An arginine-rich surface poses an awkward chemical problem. Each arginine offers a positive charge and a greasy stalk, but it is flexible and already comfortable in water, so a binder has to repay the cost of pinning it down. The largely helical site considered here, on the SciE protein of Salmonella enterica I, mixed arginines with leucines, methionines and a histidine. The binder was an antibody Fv. All structures and binding effects described here were computational predictions, with no experimental measurements behind them.

Target sequence: MKKTDTLPATLSALLQEYSIAEGIQMAEQQVRENPAKALCRHSLFQLLCVAGDWSRALHQLQLCARMEANYTQEARLYRELVRCEMFRHTVFSG

Starting antibody: VH: QVQLVQSGAEVKKPGSSVKVSCKASGDSIDDLDISWVRQAPGQGLEWMGGIIPVLGKANYAPKFQDTVTITADKSTNTVYMEMRSLRSEDTAVYYCASDNPTETDGELDIPWGQGTLVTVSS VL: QSALTQPASVSGSPGQSITISCTGTSSDIGGGNIISWYQQHPGKAPKLMIFDLKPFFSGVSNRFSGSKSGNTASLTISGLQVEDEADYYCSSESDDEPTTVFGGGTKLTVL

Heavy-chain residues carry the prefix H:, light-chain residues carry L:, and unprefixed residues belong to the target. Numbering runs sequentially along each chain rather than following an antibody scheme. Each trial was made on the parent sequence, meaning the best design up to that point, and compared with it.

## Trial 1: H:Asp31

In CDR-H1, H:aspartate 31 was changed to alanine. The aspartate had formed a salt bridge with Arg41 and a backbone hydrogen bond with His59. In the computational screen, the mutation was predicted to leave binding about unchanged, and it was not kept.

Alanine only grazed Arg41, but the antibody shifted, and CDR-H2 made new contacts with Ala36, Arg66 and Met67. These may have offset the loss.

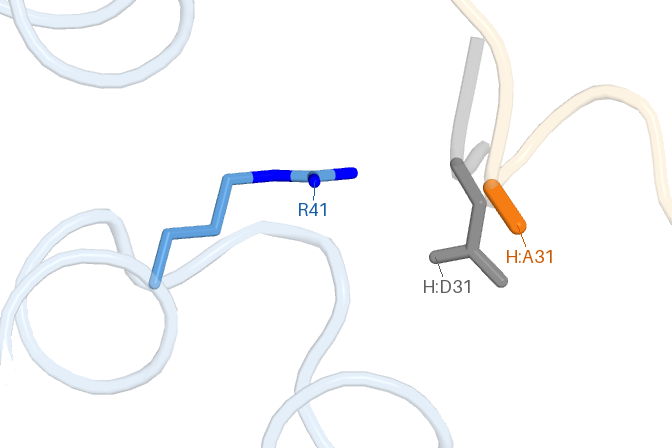
H:aspartate 31 to alanine near Arg41, with the old binder laid onto the new pose (old side chain gray, new orange, target blue). Each close-up shows one of several predicted models, with close polar atoms joined by dashes; some don't hold up in repeat predictions, and the text doesn't count them.

## Trial 2: H:Asp31, H:Ile52, L:Gly32 and L:Asp95

This trial changed H:aspartate 31 to isoleucine, H:isoleucine 52 to proline, L:glycine 32 to lysine and L:aspartate 95 to histidine. H:Asp31 had paired with Arg41, H:Ile52 had rested on Arg66, and L:Gly32 had brushed Arg76. L:Asp95, in CDR-L3, had formed salt bridges with Arg76 and Arg79.

The result was a looser predicted binder than the parent sequence, with no reliable pose. Removing acids while adding a lysine plausibly suited this positive surface poorly.

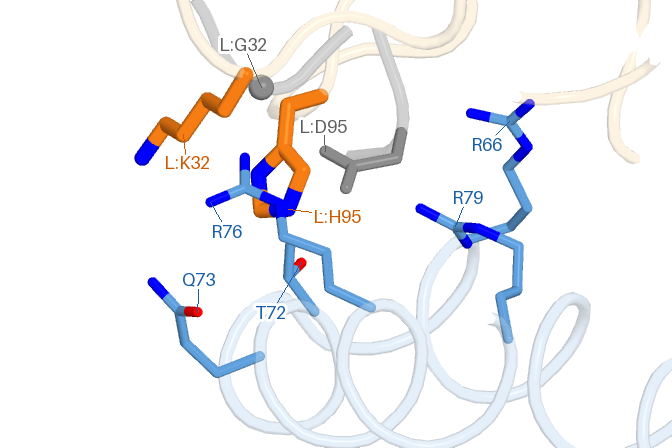
L:aspartate 95 to histidine and L:glycine 32 to lysine near Arg66, Arg76 and Arg79, laid onto the earlier pose.

## Trial 3: H:Leu108 and L:Asp95

H:leucine 108 to valine, at a CDR-H3 position without steady target contact, was combined with L:aspartate 95 to proline, at the partner of Arg76 and Arg79. In silico, affinity declined relative to the parent sequence.

The variant could not be placed with confidence. Proline has no charge and restricts the backbone, making it the likelier cause, though it was not tested alone.

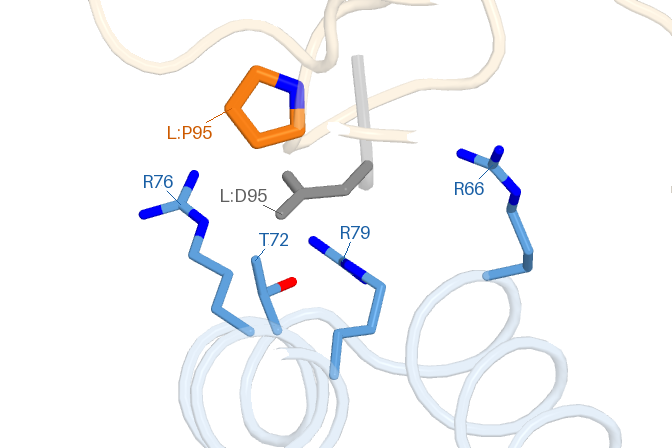
L:aspartate 95 to proline near Arg76 and Arg79, laid onto the earlier pose.

## Trial 4: Around CDR-L2 and L:Glu93

The mutations were L:phenylalanine 51 to aspartate, L:aspartate 52 to glutamate, L:phenylalanine 56 to threonine and L:glutamate 93 to tyrosine. The framework residue L:Phe51 had lain against Leu58, L:Asp52 had paired with Arg79 and Arg83, and L:Glu93 with Arg66. L:Phe56 had no steady partner. Under these mutations, the modelled interaction was essentially unaffected, and the parent sequence stayed.

The new side chains touched the target faintly at most. The pose shifted, however, and L:Leu53 settled against Leu58, Arg79 and Arg83, perhaps making up the difference.

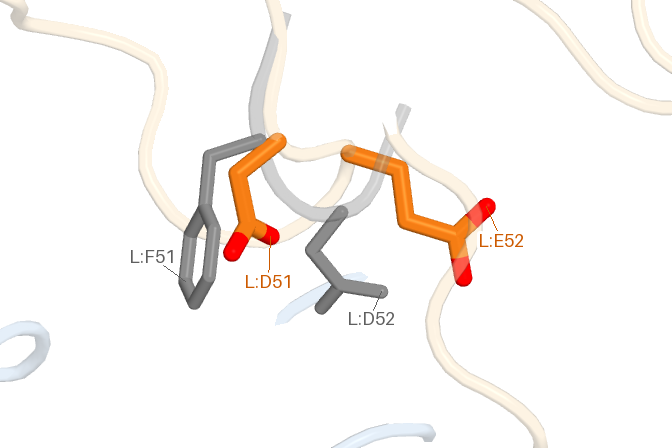
L:aspartate 52 to glutamate and L:phenylalanine 51 to aspartate, with the old binder laid onto the new pose.

## Trial 5: H:Asp31 and L:Asp95

H:aspartate 31 to glycine and L:aspartate 95 to asparagine altered the partner of Arg41 and the partner of Arg76 and Arg79. Carrying both, the antibody was predicted to attach far less firmly.

No dependable pose emerged. Asparagine keeps roughly the shape of aspartate without its charge, and alanine had been tolerated at H:31, so suspicion fell on the lost charge at L:95. Glycine might also have loosened CDR-H1.

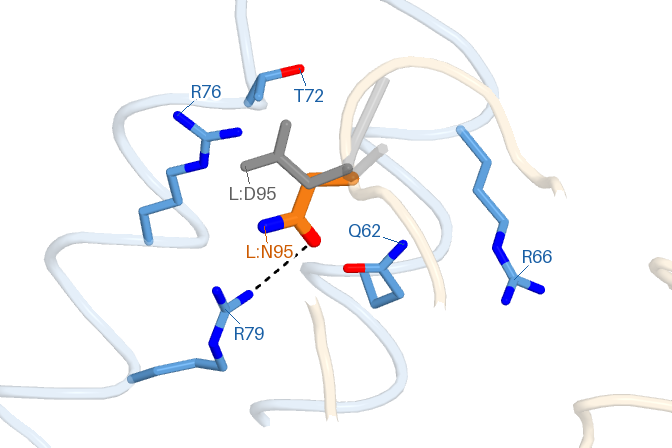
L:aspartate 95 to asparagine, with Arg66, Arg76 and Arg79.

## Trial 6: H:Asp33, H:Val54 and CDR-L3

This trial made H:aspartate 33 to leucine, H:valine 54 to threonine, L:serine 94 to leucine and L:glutamate 97 to aspartate. H:Asp33 had formed a salt bridge with Arg66, which both light-chain residues skimmed, and H:Val54 had nestled against Pro35 and Ala36.

The variant seemed, in the model, to bind less strongly than the parent sequence, and its pose was uncertain. Either taking an acid from Arg66 or bringing a hydroxyl to a nonpolar patch could have been responsible.

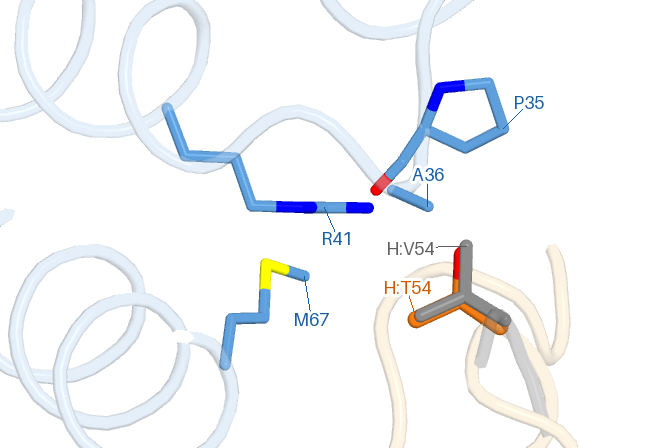
H:valine 54 to threonine, with Pro35, Ala36, Arg41 and Met67.

## Trial 7: L:Ile34

In CDR-L1, L:isoleucine 34, which leaned on Arg79, was changed to tryptophan. The screen predicted that this would weaken binding.

Tryptophan still met Arg79, but the antibody moved, losing the H:Asp31 hydrogen bond to His59 and some packing on Arg66 and Arg83. An indole can stack well on arginine, but here its bulk apparently disturbed the fit elsewhere.

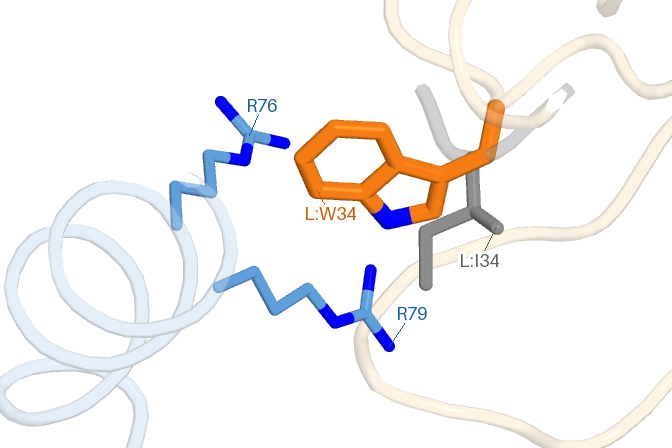
L:isoleucine 34 to tryptophan, with Arg76 and Arg79.

## Trial 8: H:Leu108, L:Gly32, L:Phe51 and L:Asp95

Under evaluation were H:leucine 108 to histidine, L:glycine 32 to leucine, L:phenylalanine 51 to arginine and L:aspartate 95 to glycine. H:Leu108 had no steady contact, L:Gly32 had brushed Arg76, L:Phe51 had touched Leu58, and L:Asp95 had bridged Arg76 and Arg79.

The resulting antibody was a much looser predicted binder and lacked a trustworthy pose. Again, the loss of L:Asp95 and an added positive charge were plausible causes, but could not be separated.

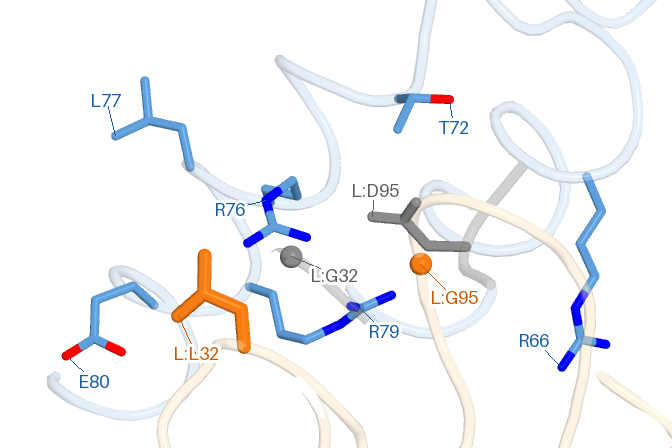
L:aspartate 95 to glycine and L:glycine 32 to leucine, with Arg66, Arg76 and Arg79.

## Trial 9: H:Leu55 and L:Ile34

H:leucine 55 to glycine and L:isoleucine 34 to valine shortened side chains that had touched Met67 and Arg79, respectively. Computed affinity fell below that of the parent sequence.

The binding geometry was left unresolved. Both mutations removed hydrocarbon from the interface, so reduced packing was a reasonable explanation.

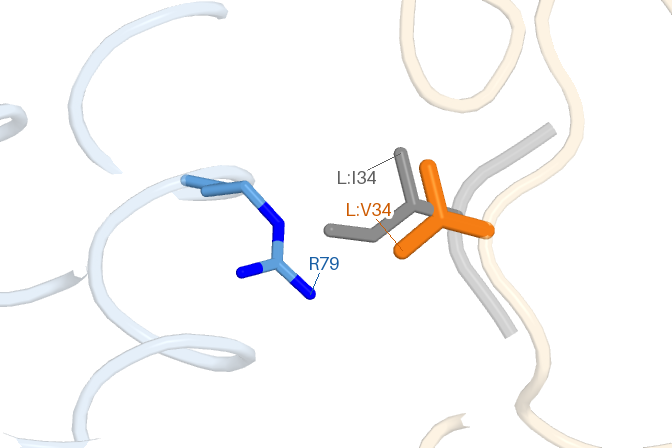
L:isoleucine 34 to valine beside Arg79, laid onto the earlier pose.

## Trial 10: H:Asn100

In CDR-H3, H:asparagine 100, which sat against His59, was changed to leucine. Under this mutation, the predicted interaction was favoured, and the variant became the parent sequence.

Leucine kept the His59 contact and also reached Gln62 and Leu63, while H:Pro101 gained a backbone hydrogen bond to His59. A nonpolar side chain probably fitted this stretch of helix better than an amide, which is costly to pull out of water.

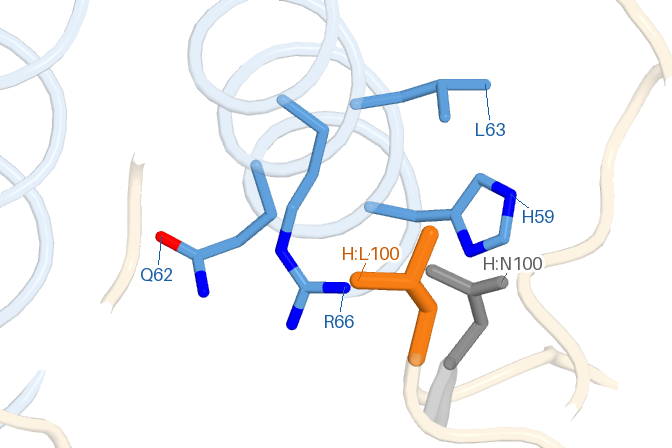
H:asparagine 100 to leucine, with His59, Gln62, Leu63 and Arg66.

## Trial 11: H:Asp31 and H:Leu55

H:aspartate 31 to asparagine, at the partner of Arg41 and His59, came with H:leucine 55 to isoleucine, beside Met67. Carrying these, the antibody was expected to attach more firmly, and both were carried forward.

Asparagine replaced the Arg41 salt bridge with a hydrogen bond and preserved the backbone bond to His59. Isoleucine stayed on Met67, and L:Phe56 picked up Met86. Neither mutation could be credited alone, but as in trial 1, Arg41 did not seem to need a charge at H:31.

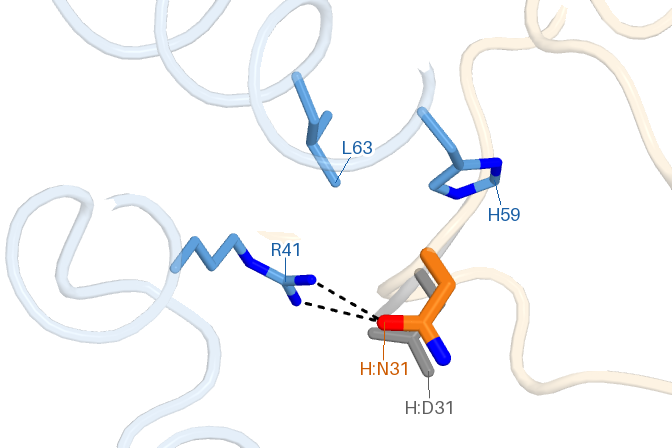
H:aspartate 31 to asparagine, with Arg41, His59 and Leu63.

## Trial 12: H:Asp33, CDR-H3 and L:Gly32

The mutations were H:aspartate 33 to glutamate, H:leucine 108 to proline, H:isoleucine 110 to serine and L:glycine 32 to tyrosine. H:Asp33 had paired with Arg66, H:Leu108 by now touched Ser55, H:Ile110 had no steady contact, and L:Gly32 barely reached Arg76 and Arg79. The variant appeared to bind more strongly in the model, and became the new parent sequence.

Glutamate kept the salt bridge and added packing against Arg66, tyrosine lay against Arg76, and L:Asp95 gained a backbone hydrogen bond with Arg66. Neither new CDR-H3 residue held a steady contact. Fuller coverage of the arginines may have explained the gain, although no mutation was isolated.

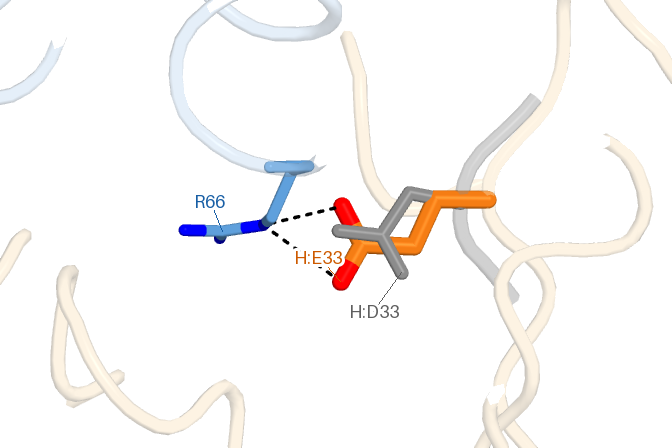
H:aspartate 33 to glutamate beside Arg66.

## Trial 13: H:Leu32, H:Ile55, H:Pro101 and L:Phe57

This trial changed H:leucine 32 to lysine, H:isoleucine 55 to lysine, H:proline 101 to glycine and L:phenylalanine 57 to tyrosine. H:Leu32 had no steady partner, H:Ile55 had rested on Met67, H:Pro101 had grazed His59, and L:Phe57 had touched Met86. The screen predicted greatly weakened binding.

H:Lys55 still met Met67 and hydrogen-bonded to its backbone, but L:Tyr57 left Met86. The pose shifted, making some new contacts while CDR-H1 lost its backbone bonds to Arg41 and His59. Extra positive charge and a more flexible CDR-H3 may both have contributed.

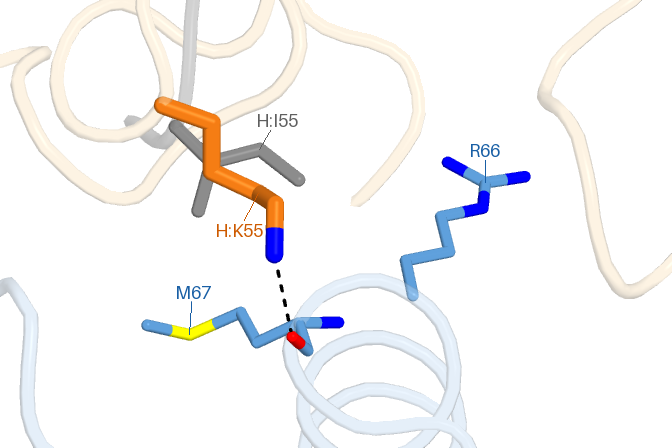
H:isoleucine 55 to lysine, with Arg66 and Met67.

## Trial 14: L:Leu53

L:leucine 53, a CDR-L2 residue with no steady target contact in this pose, was changed to glycine. The result was about as tight a predicted binder as the parent sequence, which was retained.

Glycine made no steady contact either. The leucine had been engaged in the shifted pose of trial 4, but appeared dispensable in this one.

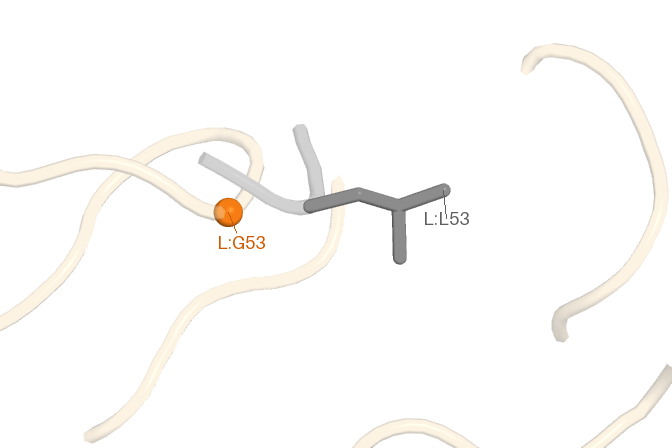
Close-up of L:leucine 53 to glycine.

## Trial 15: L:Pro55 and L:Phe56

L:proline 55 to tryptophan was paired with L:phenylalanine 56 to arginine. The proline had sat against Met86, which the phenylalanine now only brushed. In silico, affinity was on par with the parent sequence, and neither mutation was adopted.

Tryptophan spread across Trp54, Ser55, Leu58, Val82 and Met86, while the arginine found no steady partner. The broader contact brought no net gain, possibly because of the added positive charge or because H:Glu103 came close to the like-charged Asp53.

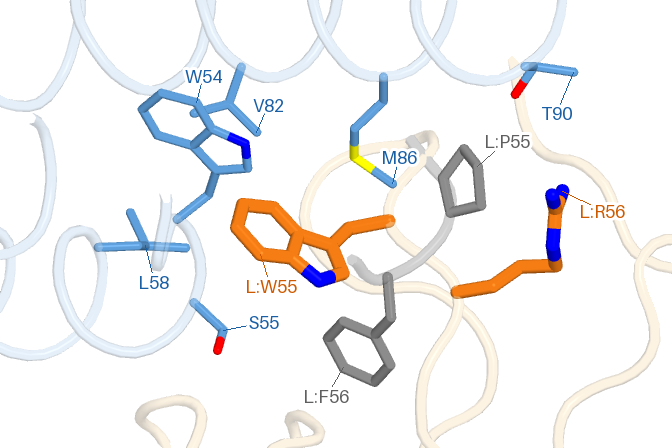
L:proline 55 to tryptophan and L:phenylalanine 56 to arginine, with Trp54, Leu58, Val82 and Met86.

## Trial 16: H:Glu33 and H:Val54

H:glutamate 33 to aspartate shortened a partner of Arg66, and H:valine 54 to phenylalanine enlarged a residue lying against Pro35, Ala36 and Met67. Under these mutations, the computed interaction was strongly disfavoured.

No convincing pose was found. Aspartate had paired with Arg66 in earlier designs, so crowding by the phenyl ring was the likelier explanation, though the shorter acid may have added to it.

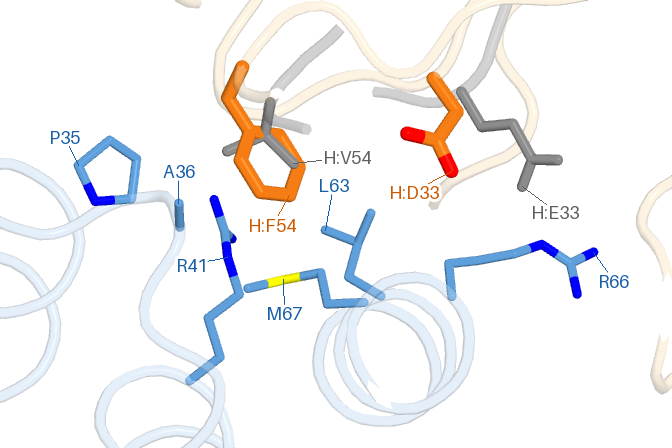
H:valine 54 to phenylalanine and H:glutamate 33 to aspartate near Pro35, Ala36, Arg66 and Met67, laid onto the earlier pose.

## Trial 17: H:Ile52 and L:Pro55

H:isoleucine 52 to valine and L:proline 55 to glycine trimmed residues touching Arg66 and Met86, respectively. Carrying both, the antibody was predicted to attach with about equal firmness, so the parent sequence stood.

Valine still reached Arg66, whereas glycine lost Met86. Together with trial 15, this suggested that side-chain size at L:55 mattered little.

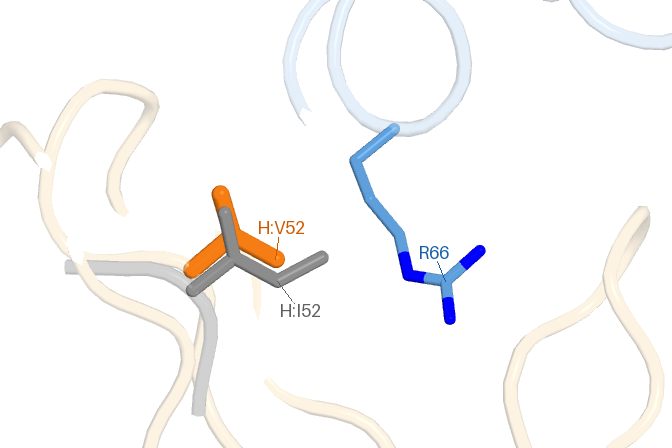
H:isoleucine 52 to valine beside Arg66.

## Trial 18: H:Asp30

H:aspartate 30, which lay against Pro35 and made a backbone hydrogen bond with Arg41, was changed to asparagine. The variant seemed to bind about as strongly in the model, and the mutation was not kept.

Asparagine preserved both interactions, probably because neither depended on charge.

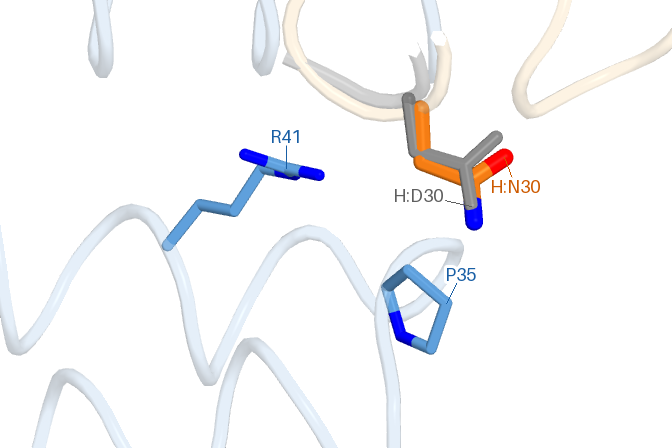
H:aspartate 30 to asparagine, with Pro35 and Arg41.

## What the target wanted

The best design was the one from trial 12, which also carried the mutations of trials 10 and 11. Its interface was modelled with confidence, and it was predicted to bind far better than the starting antibody.

Final antibody: VH: QVQLVQSGAEVKKPGSSVKVSCKASGDSIDNLEISWVRQAPGQGLEWMGGIIPVIGKANYAPKFQDTVTITADKSTNTVYMEMRSLRSEDTAVYYCASDLPTETDGEPDSPWGQGTLVTVSS VL: QSALTQPASVSGSPGQSITISCTGTSSDIGGYNIISWYQQHPGKAPKLMIFDLKPFFSGVSNRFSGSKSGNTASLTISGLQVEDEADYYCSSESDDEPTTVFGGGTKLTVL

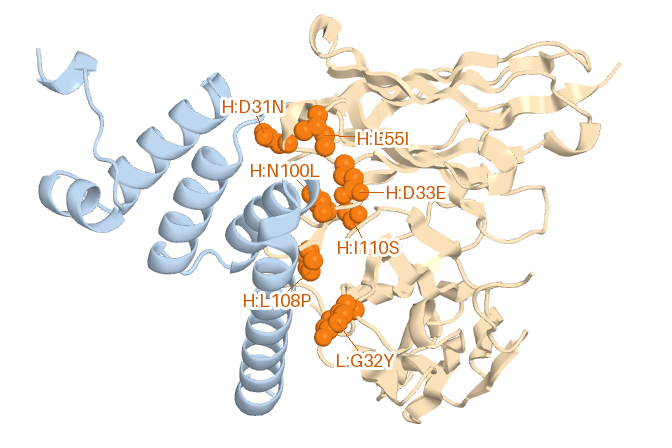
The final complex, with the target pale blue, the antibody pale orange and side chains that differ from the start shown as orange spheres.

The predictions favoured acids at particular arginines: H:Glu33 at Arg66, and L:Asp95 at Arg76 and Arg79. Every variant that replaced L:Asp95 fared worse, although each carried other mutations too. L:Glu93 and L:Asp52 also paired with Arg66 and Arg79, but could be replaced when the pose adjusted. Near Arg41, neutral hydrogen-bonding residues sufficed at H:30 and H:31.

Around those charges, the predictions favoured well-fitted packing. The clearest case was leucine at H:100, against His59, Gln62 and Leu63. The best design also placed valine at H:54 by Pro35 and Ala36, isoleucine at H:55 on Met67, isoleucine at L:34 on Arg79 and tyrosine at L:32 on Arg76. Isoleucine or valine served at H:52, while L:53 and L:55 were forgiving.

The predictions argued against tryptophan at L:34 and, less directly, against a large ring at H:54, trimming H:55 and L:34 together, removing the acid at H:33 or L:95, and adding positive charge opposite this arginine-rich face.